# Side-chain chemistry at a nanobody interface with a helix-turn-helix protein

A surface that mixes aliphatic side chains, carboxylates and exposed backbone poses a particular chemical problem: a binder must cover the nonpolar patches while replacing the hydrogen bonds that the polar groups would otherwise make with water. The target here, an HTH cro/C1-type domain-containing protein from Hyphomicrobiales, presents such a surface across its helices and loops.

Target sequence: MLTTGYQLAAARALIGMDQATLATLANVSADTIQSLEASKHEAIGGPVQSVKAVQTALEKEGVEFLNHGQPGVRLKNGAEGSGSITVEELTSENDE

Starting nanobody: QVQLVESGGGSVQAGGSLRLSCAASGSGIYVRVMGWYRQAPGKQRELVAAITSIGSPAYADFVKGRFTISRDNAKNTVYLQMNSLKPEDTAVYYCKASVLDLDTGEGAEAYWGQGTQVTVSS

Structure prediction before any mutation:
């Protein structure tokens, strides 16, 4: 389950997707993506429908959200690229 | 090392069509998201269209209905079919590819082409 801003930023980094592209795929504004990621290590705020749309778009692209112990992300089995990223390894400065 | 080679730009009359191509090359690479951005003089670079490795397209609001993005994963090549072109579409169009290095397993890095000029005259 997508629960933190860093988890969202990590998911985008795994698949190499910028905020503008994700916003379009999830049918939300780019400002919405920026606001969700601004929560960093804190719980994501914002409308439940928007958070679900963003999570669904990323899951379609092969992202799995992990929440046992701490928030994390990985690519599903069979997806190209096989990395897991912990929330602490990612910064928003790498978002182009 | 990753190289992006763009082609297909040029000059066209309003209402005309152009097709842009961009091929990503390199050893040991996996290309995730590919796309097209544009920059007109004095403006910021903006998303035109992007397509994920599974073929999910994303279009900026200003281009939906006129442009079609597609990709050939075997060739790591993305295409942008631009129809019903308007003078407002005049810009340098840049290919962007997010490339994962399969040897490291790290997240994808963004690479940009050199840009190709598209000019639409009325």
């Amino acid at each position: 389950m997508l629960t933190t801003g860093y988890q969202l930023a990590a998911a985008r980094a795994l698949i190499g997707m910028d905020q503008a592209t994700l916003a379009t795929l999830a049918n939300v504004s780019a400002d919405t993506i920026q606001s969700l990621e601004a929560s960093k290590h804190e719980a994501i705020g914002g409308p439940v429908q928007s958070v679900k749309a963003v999570q669904t778009a990323l899951e379609k692209e092969g992202v799995e959200f992990l929440n046992h112990g701490q928030p994390g992300v990985r690519l599903k089995n069979g997806a190209e690229g096989s990395g897991s990223i912990t929330v602490e390894e990612l910064t928003s400065e790498n978002d182009e | 090392q990753v190289q992006l080679v763009e082609s297909g730009g040029g000059s066209v009359q309003a209402g005309g069509s152009l097709r842009l191509s961009c091929a990503a090359s390199g050893s040991g690479i996996y290309v995730r998201v590919m796309g097209w951005y544009r920059q007109a003089p004095g403006k910021q670079r903006e998303l035109v269209a992007a397509i994920t490795s599974i073929g999910s397209p994303a279009y900026a609001d200003f281009v939906k209905g006129r442009f079609t993005i597609s990709r050939d994963n075997a060739k790591n090549t993305v295409y942008l079919q631009m129809n019903s072109l308007k003078p407002e579409d005049t810009a340098v169009y840049y290919c962007k590819a997010s490339v994962l290095d399969l040897d490291t397993g790290e997240g994808a890095e963004a690479y940009w082409g050199q840009g190709t000029q598209v000019t639409v005259s009325s």

Numbering is sequential along each chain and follows no antibody scheme. All structures are predicted, and every verdict on binding is computed from them rather than measured. Substitutions are always in the nanobody, and each mutant is compared with the template, the best design so far.

In the starting model, Arg32 and Val33 of CDR1 rest on the target's Ile15 and Met17. CDR2 lies across the target's Thr21, Thr24, Leu25, Lys60 and Glu61, and framework Leu47 meets its Ala20. Framework Tyr37 and CDR3 Lys96 engage the target's Asp18, while Ser98 sits against its Gly16.

## 1. Y30D, R32F and L102H

With Y30D and R32F in CDR1 and L102H in CDR3, the mutant scores far below the template. It has no reliable pose. Tyr30 only grazes the target's Glu80 and Leu102 has no consistent partner, but Arg32 donates a hydrogen bond to the target's Glu61 backbone, which phenylalanine cannot do. That loss is a plausible cause, although the substitutions cannot be separated.

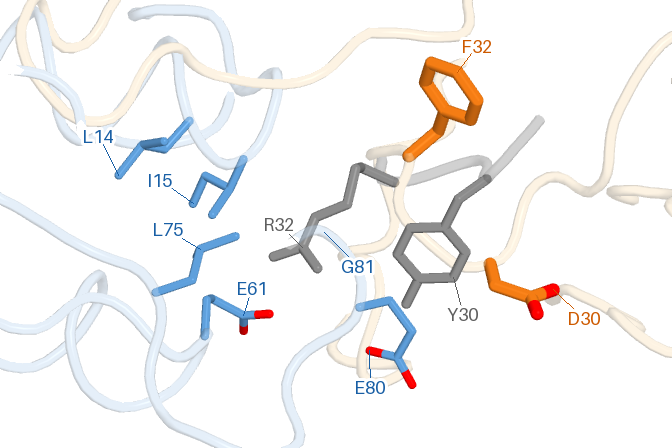
R32F and Y30D are overlaid on the template's pose near target Ile15, Glu61 and Glu80, with old side chains gray, new ones orange and target residues blue. Only one of the repeated predictions is pictured each time, with dashes for its possible hydrogen bonds; the text counts only contacts that most of the models share.

## 2. A58Y

A58Y, in CDR2, scores below the template. Alanine's methyl group fits against the target's helical Thr24 and Leu25, whereas the tyrosine mutant cannot be placed with confidence. The ring probably needs more room than this helix face allows.

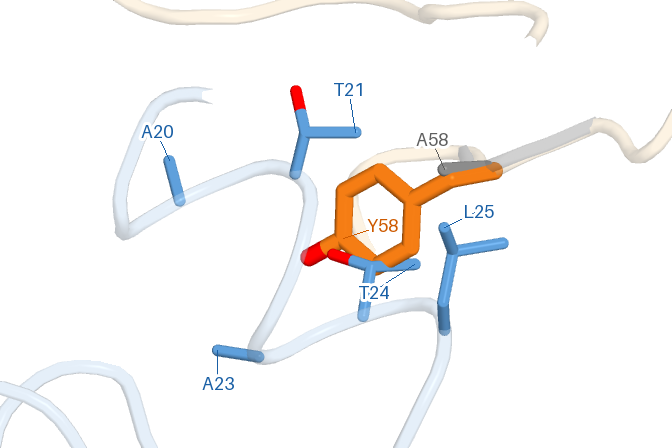
A58Y is overlaid on the template's pose beside target Thr21, Thr24 and Leu25.

## 3. Y30F, S98K and L102I

Combining Y30F in CDR1 with S98K and L102I in CDR3 drops the score far below the template's. The pose becomes uncertain. Of the replaced residues, only Ser98 is closely engaged, touching the target's Gly16 and hydrogen-bonding to its backbone. A long lysine may not fit there, though it is not tested alone.

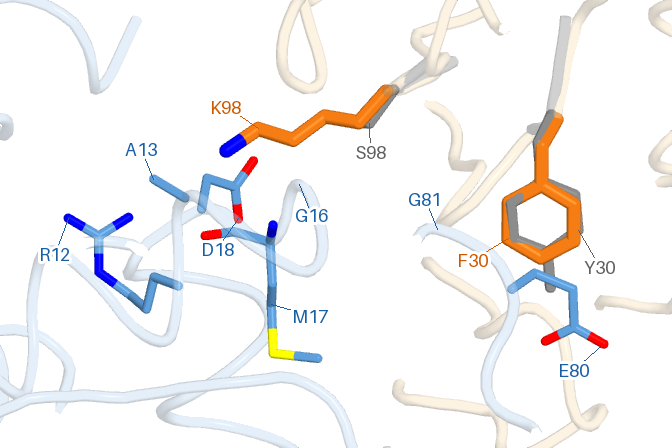
S98K and Y30F are overlaid on the template's pose near target Gly16, Met17 and Glu80.

## 4. P57E

The CDR2 substitution P57E scores above the template. Proline and glutamate both merely brush the target's Leu25, so the contacts do not explain the gain. Removing the proline ring might let the loop settle more favorably. This mutant becomes the template.

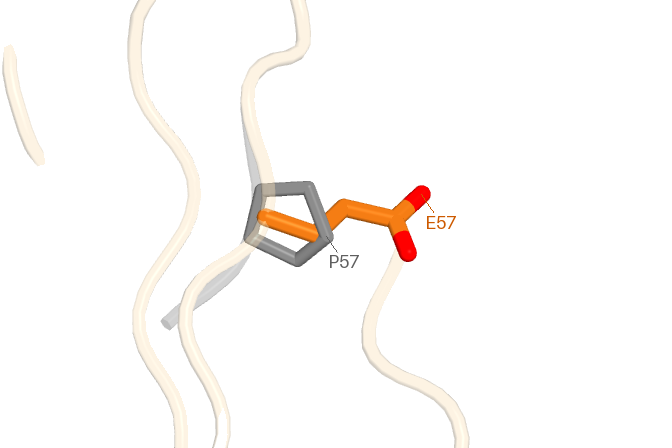
P57E is shown with no target residue close enough to draw.

## 5. E106A

E106A, in CDR3, scores level with the template. Neither glutamate nor alanine keeps a contact with the target, so the charge appears dispensable. The template is unchanged.

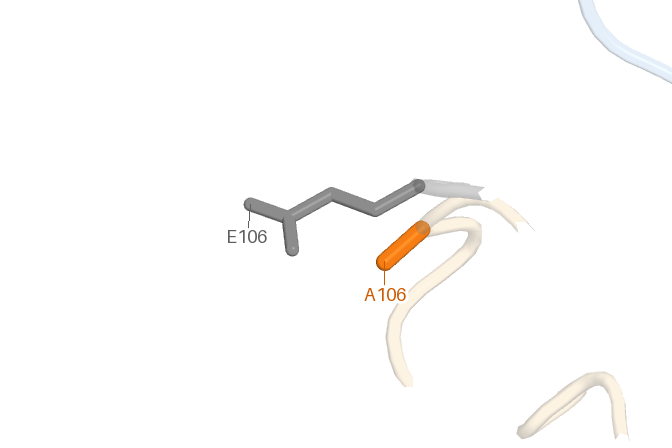
E106A is shown without target residues, none being within drawing range.

## 6. Y30H

Y30H in CDR1 leaves the score about where it was. In the current template Tyr30 leans on the target's Glu80, while histidine finds no lasting partner. This loop contact apparently contributes little, and tyrosine stays.

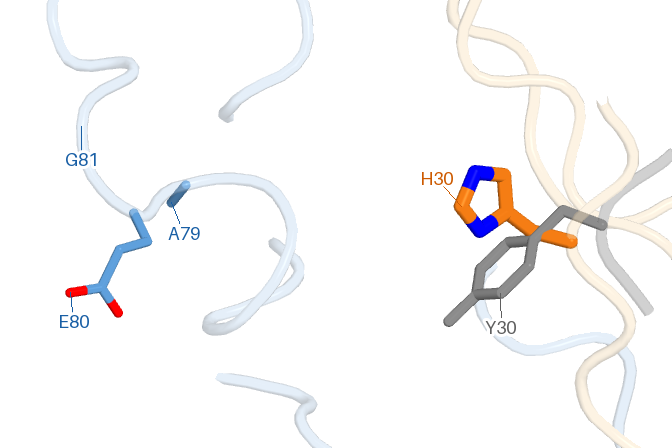
Y30H is shown beside target Ala79, Glu80 and Gly81.

## 7. T52Y

The T52Y mutant, altered in CDR2, falls far below the template. Thr52 both nestles against the target's Glu61 and hydrogen-bonds to it; with tyrosine, no dependable pose emerges. Tyrosine also has a hydroxyl, but holds it much farther from the backbone, probably overshooting the carboxylate and crowding the interface.

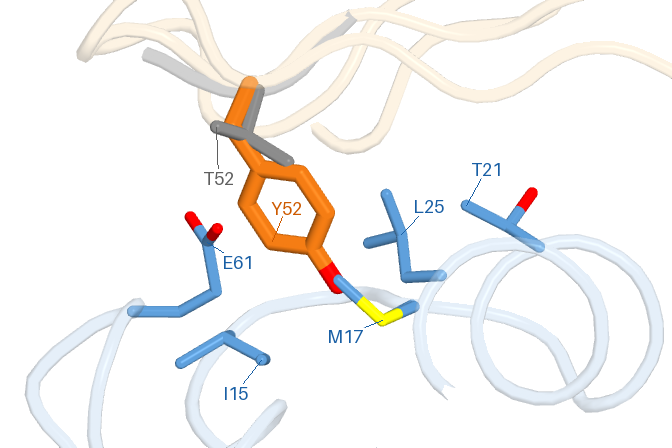
T52Y is overlaid on the template's pose among target Met17, Thr21, Leu25 and Glu61.

## 8. R32V

R32V, in CDR1, scores below the template. Here Arg32 lies against the target's Ile15 and hydrogen-bonds to the backbone of Glu61 and Glu80. Valine keeps the Ile15 contact but loses the bonds, suggesting that nonpolar packing supplies only part of arginine's contribution.

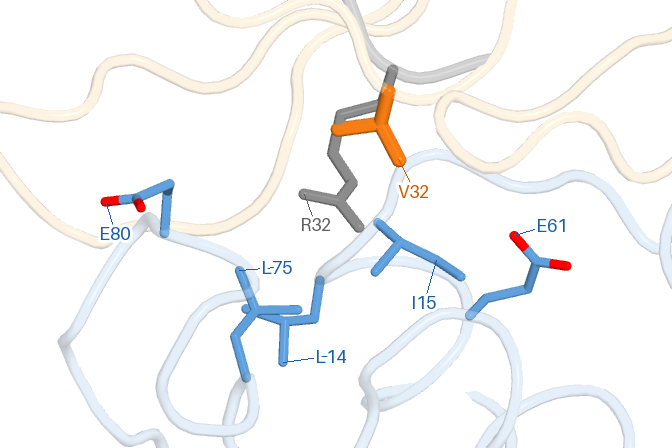
R32V is shown with target Ile15, Glu61 and Glu80.

## 9. S98L

On its own, S98L in CDR3 puts the mutant far below the template. No convincing pose remains. Leucine cannot reproduce the serine hydroxyl's bond to the target's Gly16 backbone, and it adds bulk at a close approach. Together with the earlier lysine mutant, this suggests a need for a small polar residue.

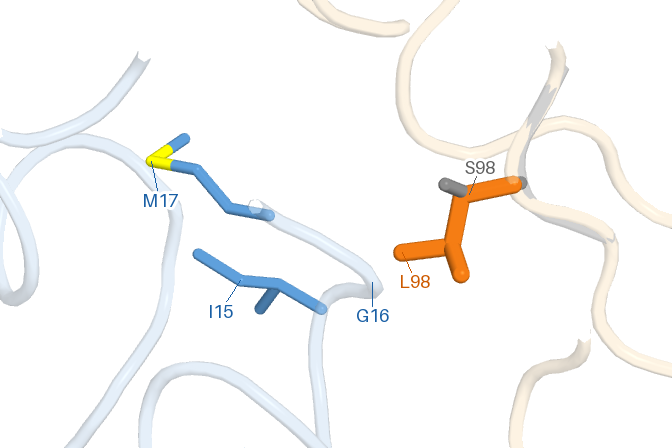
S98L is overlaid on the template's pose next to target Ile15, Gly16 and Met17.

## 10. R32F, V33W and A50Q

R32F and V33W in CDR1, joined by A50Q in CDR2, score far below the template. The model gives no secure placement. Arginine's hydrogen bonding is removed, and larger residues replace Val33 against the target's Met17 and Ala50 against its Thr21. Lost bonds and crowding could both contribute.

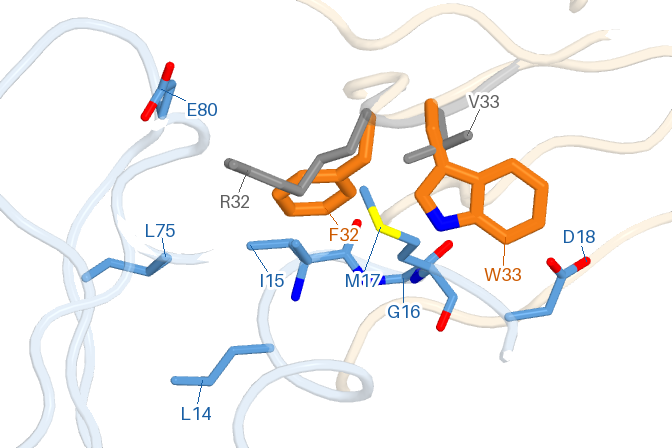
R32F and V33W are overlaid on the template's pose near target Ile15, Met17 and Glu80.

## 11. R32Y

With R32Y in CDR1, the score is below the template's. Tyrosine covers the target's Ile15 and reaches Leu75, but makes none of arginine's backbone bonds. Elsewhere, the nanobody's Ala108 gains contact with Ile15 and its Ala50 leaves Thr21. As with valine, packing seems unable to replace the guanidinium group's hydrogen bonds.

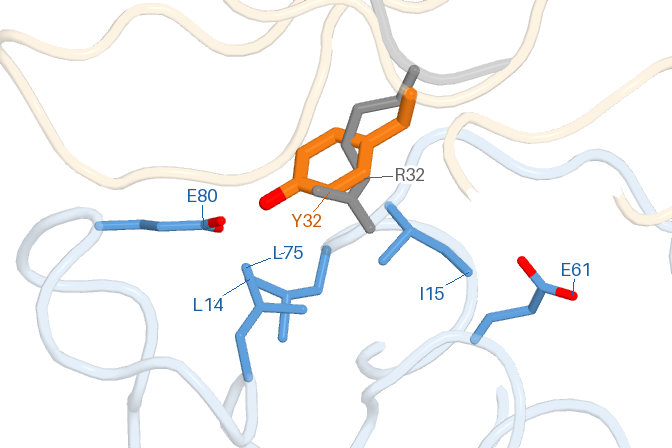
R32Y is shown with target Ile15, Glu61, Leu75 and Glu80.

## 12. R32H, E57F and A58H

The mutant carrying R32H in CDR1 and E57F and A58H in CDR2 lands far below the template. Its pose is unresolved. Histidine lacks arginine's reach toward the target backbone, and position 58 again receives a ring where alanine meets the target's Thr24 and Leu25. Either could be costly, and the effect of replacing the peripheral Glu57 is unknown.

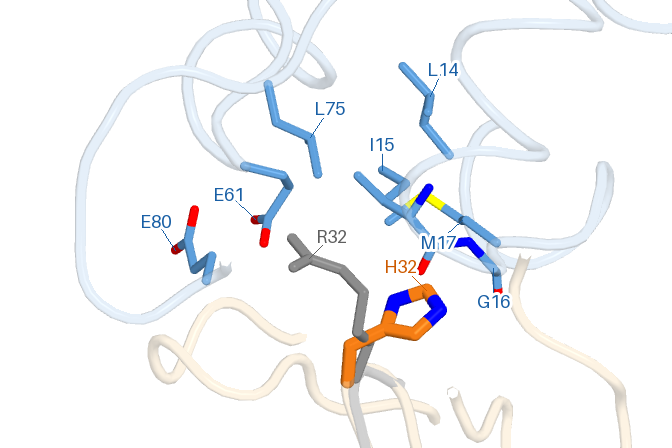
R32H is overlaid on the template's pose near target Ile15, Glu61 and Glu80.

## 13. S53F

S53F, in CDR2, scores far below the template. The mutant has no trustworthy pose, yet Ser53 has no stable target contact to lose, so the contacts offer no explanation. Phenylalanine may disturb the loop that presents Thr52 and Ile54 to the target.

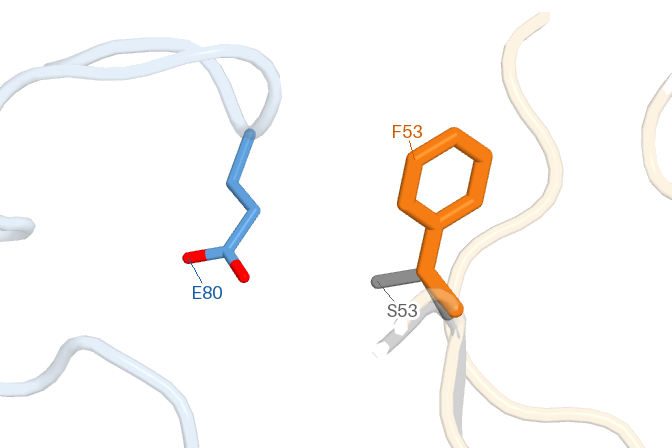
S53F is overlaid on the template's pose near target Glu80.

## 14. Y59F

Y59F in CDR2 roughly matches the template's score. Both rings only skim the target's Thr24, so the hydroxyl seems unimportant to the interface. The substitution is not retained.

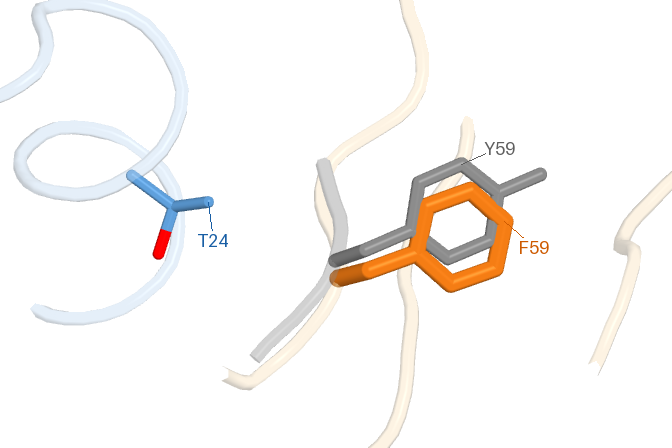
Y59F is shown beside target Thr24.

## 15. S56T

S56T, in CDR2, lifts the score above the template's. Threonine preserves serine's hydrogen bond to the target's Glu61 and adds contact with Leu25, plausibly through its extra methyl group. The nanobody's Arg32 also gains a bond to the Ala13 backbone, and both it and Val33 now touch Gly16, while Ile54 leaves Lys60. The benefit may therefore be distributed. This mutant becomes the template.

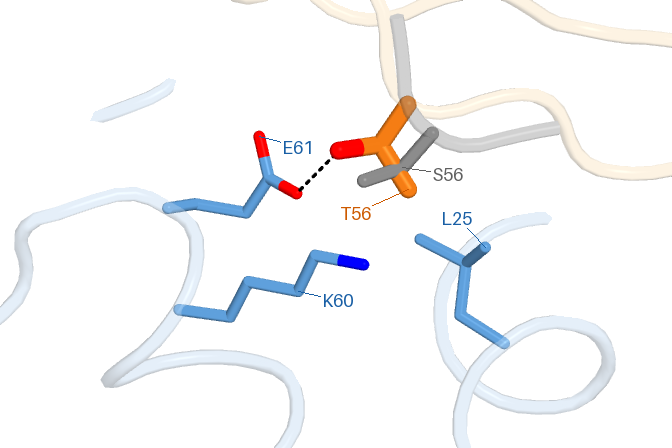
S56T is shown with target Leu25, Lys60 and Glu61.

## 16. Y30F, E106A and A108P

Together, Y30F in CDR1 and E106A and A108P in CDR3 score on a par with the template. Phe30 rests more fully on the target's Glu80, position 106 remains free, and Pro108 meets Leu14 and Gly16, where alanine had no steady contact. Arg32, however, loses its Ala13 bond and Gly16 contact. Gains and losses may cancel, and the template stands.

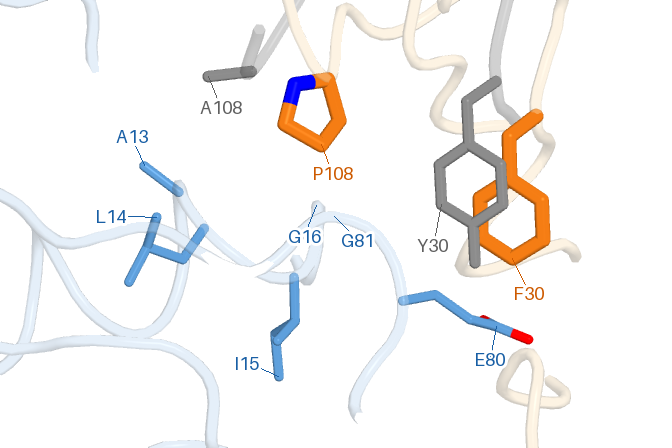
A108P and Y30F are shown with target Leu14, Gly16 and Glu80.

## 17. Y30F

Y30F alone scores much the same as the template. Tyrosine grazes the target's Glu80 and Gly81, phenylalanine only Glu80, and the nanobody's Arg32 slips off Gly16. Like the histidine mutant, this suggests a tolerant CDR1 position. Tyrosine is kept.

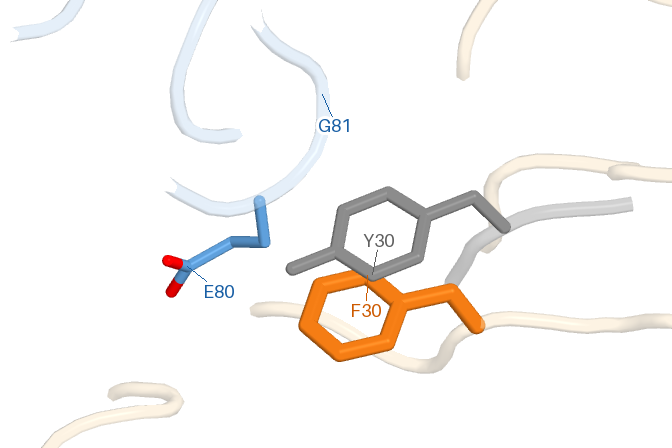
Y30F is shown beside target Glu80 and Gly81.

## 18. A58K, K96V and L100P

A58K in CDR2, with K96V and L100P in CDR3, sends the score far below the template's. The nanobody adopts a different pose, with Lys58 on the target's Val87, Val96 on Leu90 and the previously unengaged position 100 just reaching Leu25. Gone are Ala58's fit against Thr24 and Leu25 and Lys96's salt bridge to Asp18. These losses, or proline's constraint on the loop, could each drive the shift.

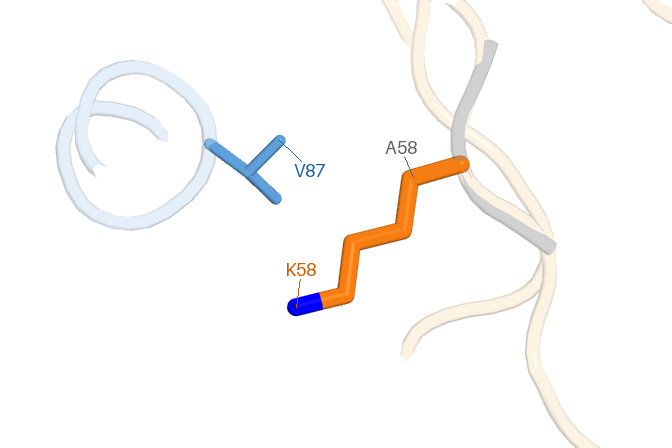
A58K is shown near target Val87, with the old binder overlaid on the new pose.

## 19. T56S, G107L and A108P

T56S in CDR2, combined with G107L and A108P in CDR3, scores above the template. Ser56 gives up the target's Leu25 but keeps the Glu61 bond. Previously unengaged positions now cover a nonpolar patch on the target, Leu107 against Ala13 and Leu14, and Pro108 against Leu14 and Gly16. Arg32 trades its backbone bond to Ala13 for one to Glu80, it and Val33 leave Gly16, and Tyr30 and Ile54 settle back onto Glu80 and Lys60, respectively.

Because threonine earlier outscored serine, and Pro108 appeared in a mutant with no net gain, Leu107 is a likely contributor, though no mutant isolates it. All three substitutions are carried forward.

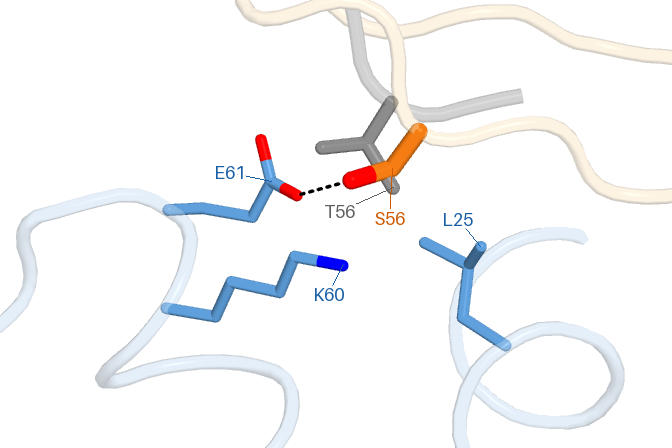
T56S is shown with target Leu25, Lys60 and Glu61.

## The resulting design

This last mutant is the best overall. It differs from the starting nanobody by P57E, G107L and A108P, scores far above it and has a confidently predicted interface.

Final nanobody: QVQLVESGGGSVQAGGSLRLSCAASGSGIYVRVMGWYRQAPGKQRELVAAITSIGSEAYADFVKGRFTISRDNAKNTVYLQMNSLKPEDTAVYYCKASVLDLDTGELPEAYWGQGTQVTVSS

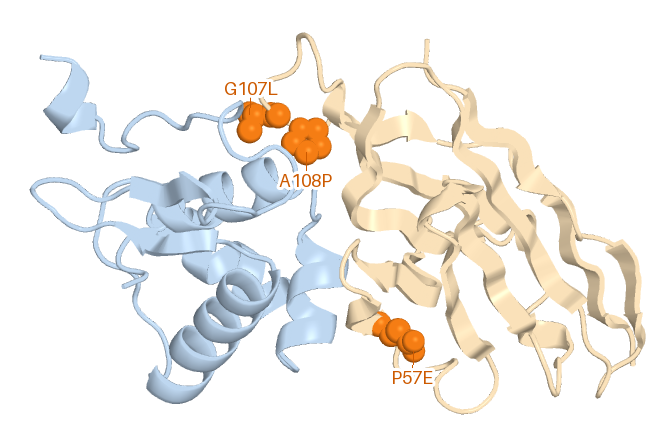
The final complex is shown with the target pale blue, the binder pale orange and side chains that differ from the start as orange spheres.

## What the target asks of a binder

The predictions favor accurately placed hydrogen-bond donors. Arg32 should lie along the target's Ile15 and reach backbone carbonyls, those of Ile15 and Glu80 in the final model. Short hydroxyl side chains suit the rest: Thr52 and serine or threonine at 56 for the target's Glu61, and Ser98 for its Gly16. Tyr37 and Lys96 consistently pair with the target's Asp18 in the favored pose, though neither is tested alone.

Around these donors, the models favor compact residues at Val33, Ala50 and Ala58, with the clearest evidence at 58. They also favor glutamate over proline at 57 and, as a combination, Leu107 and Pro108 over the target's Ala13, Leu14 and Gly16. Positions 30, 59 and 106 tolerate the single substitutions tried.

For predicted binding, the changes to avoid are replacing Arg32 with a residue that only packs, and introducing bulk at 52, 53, 58 or 98.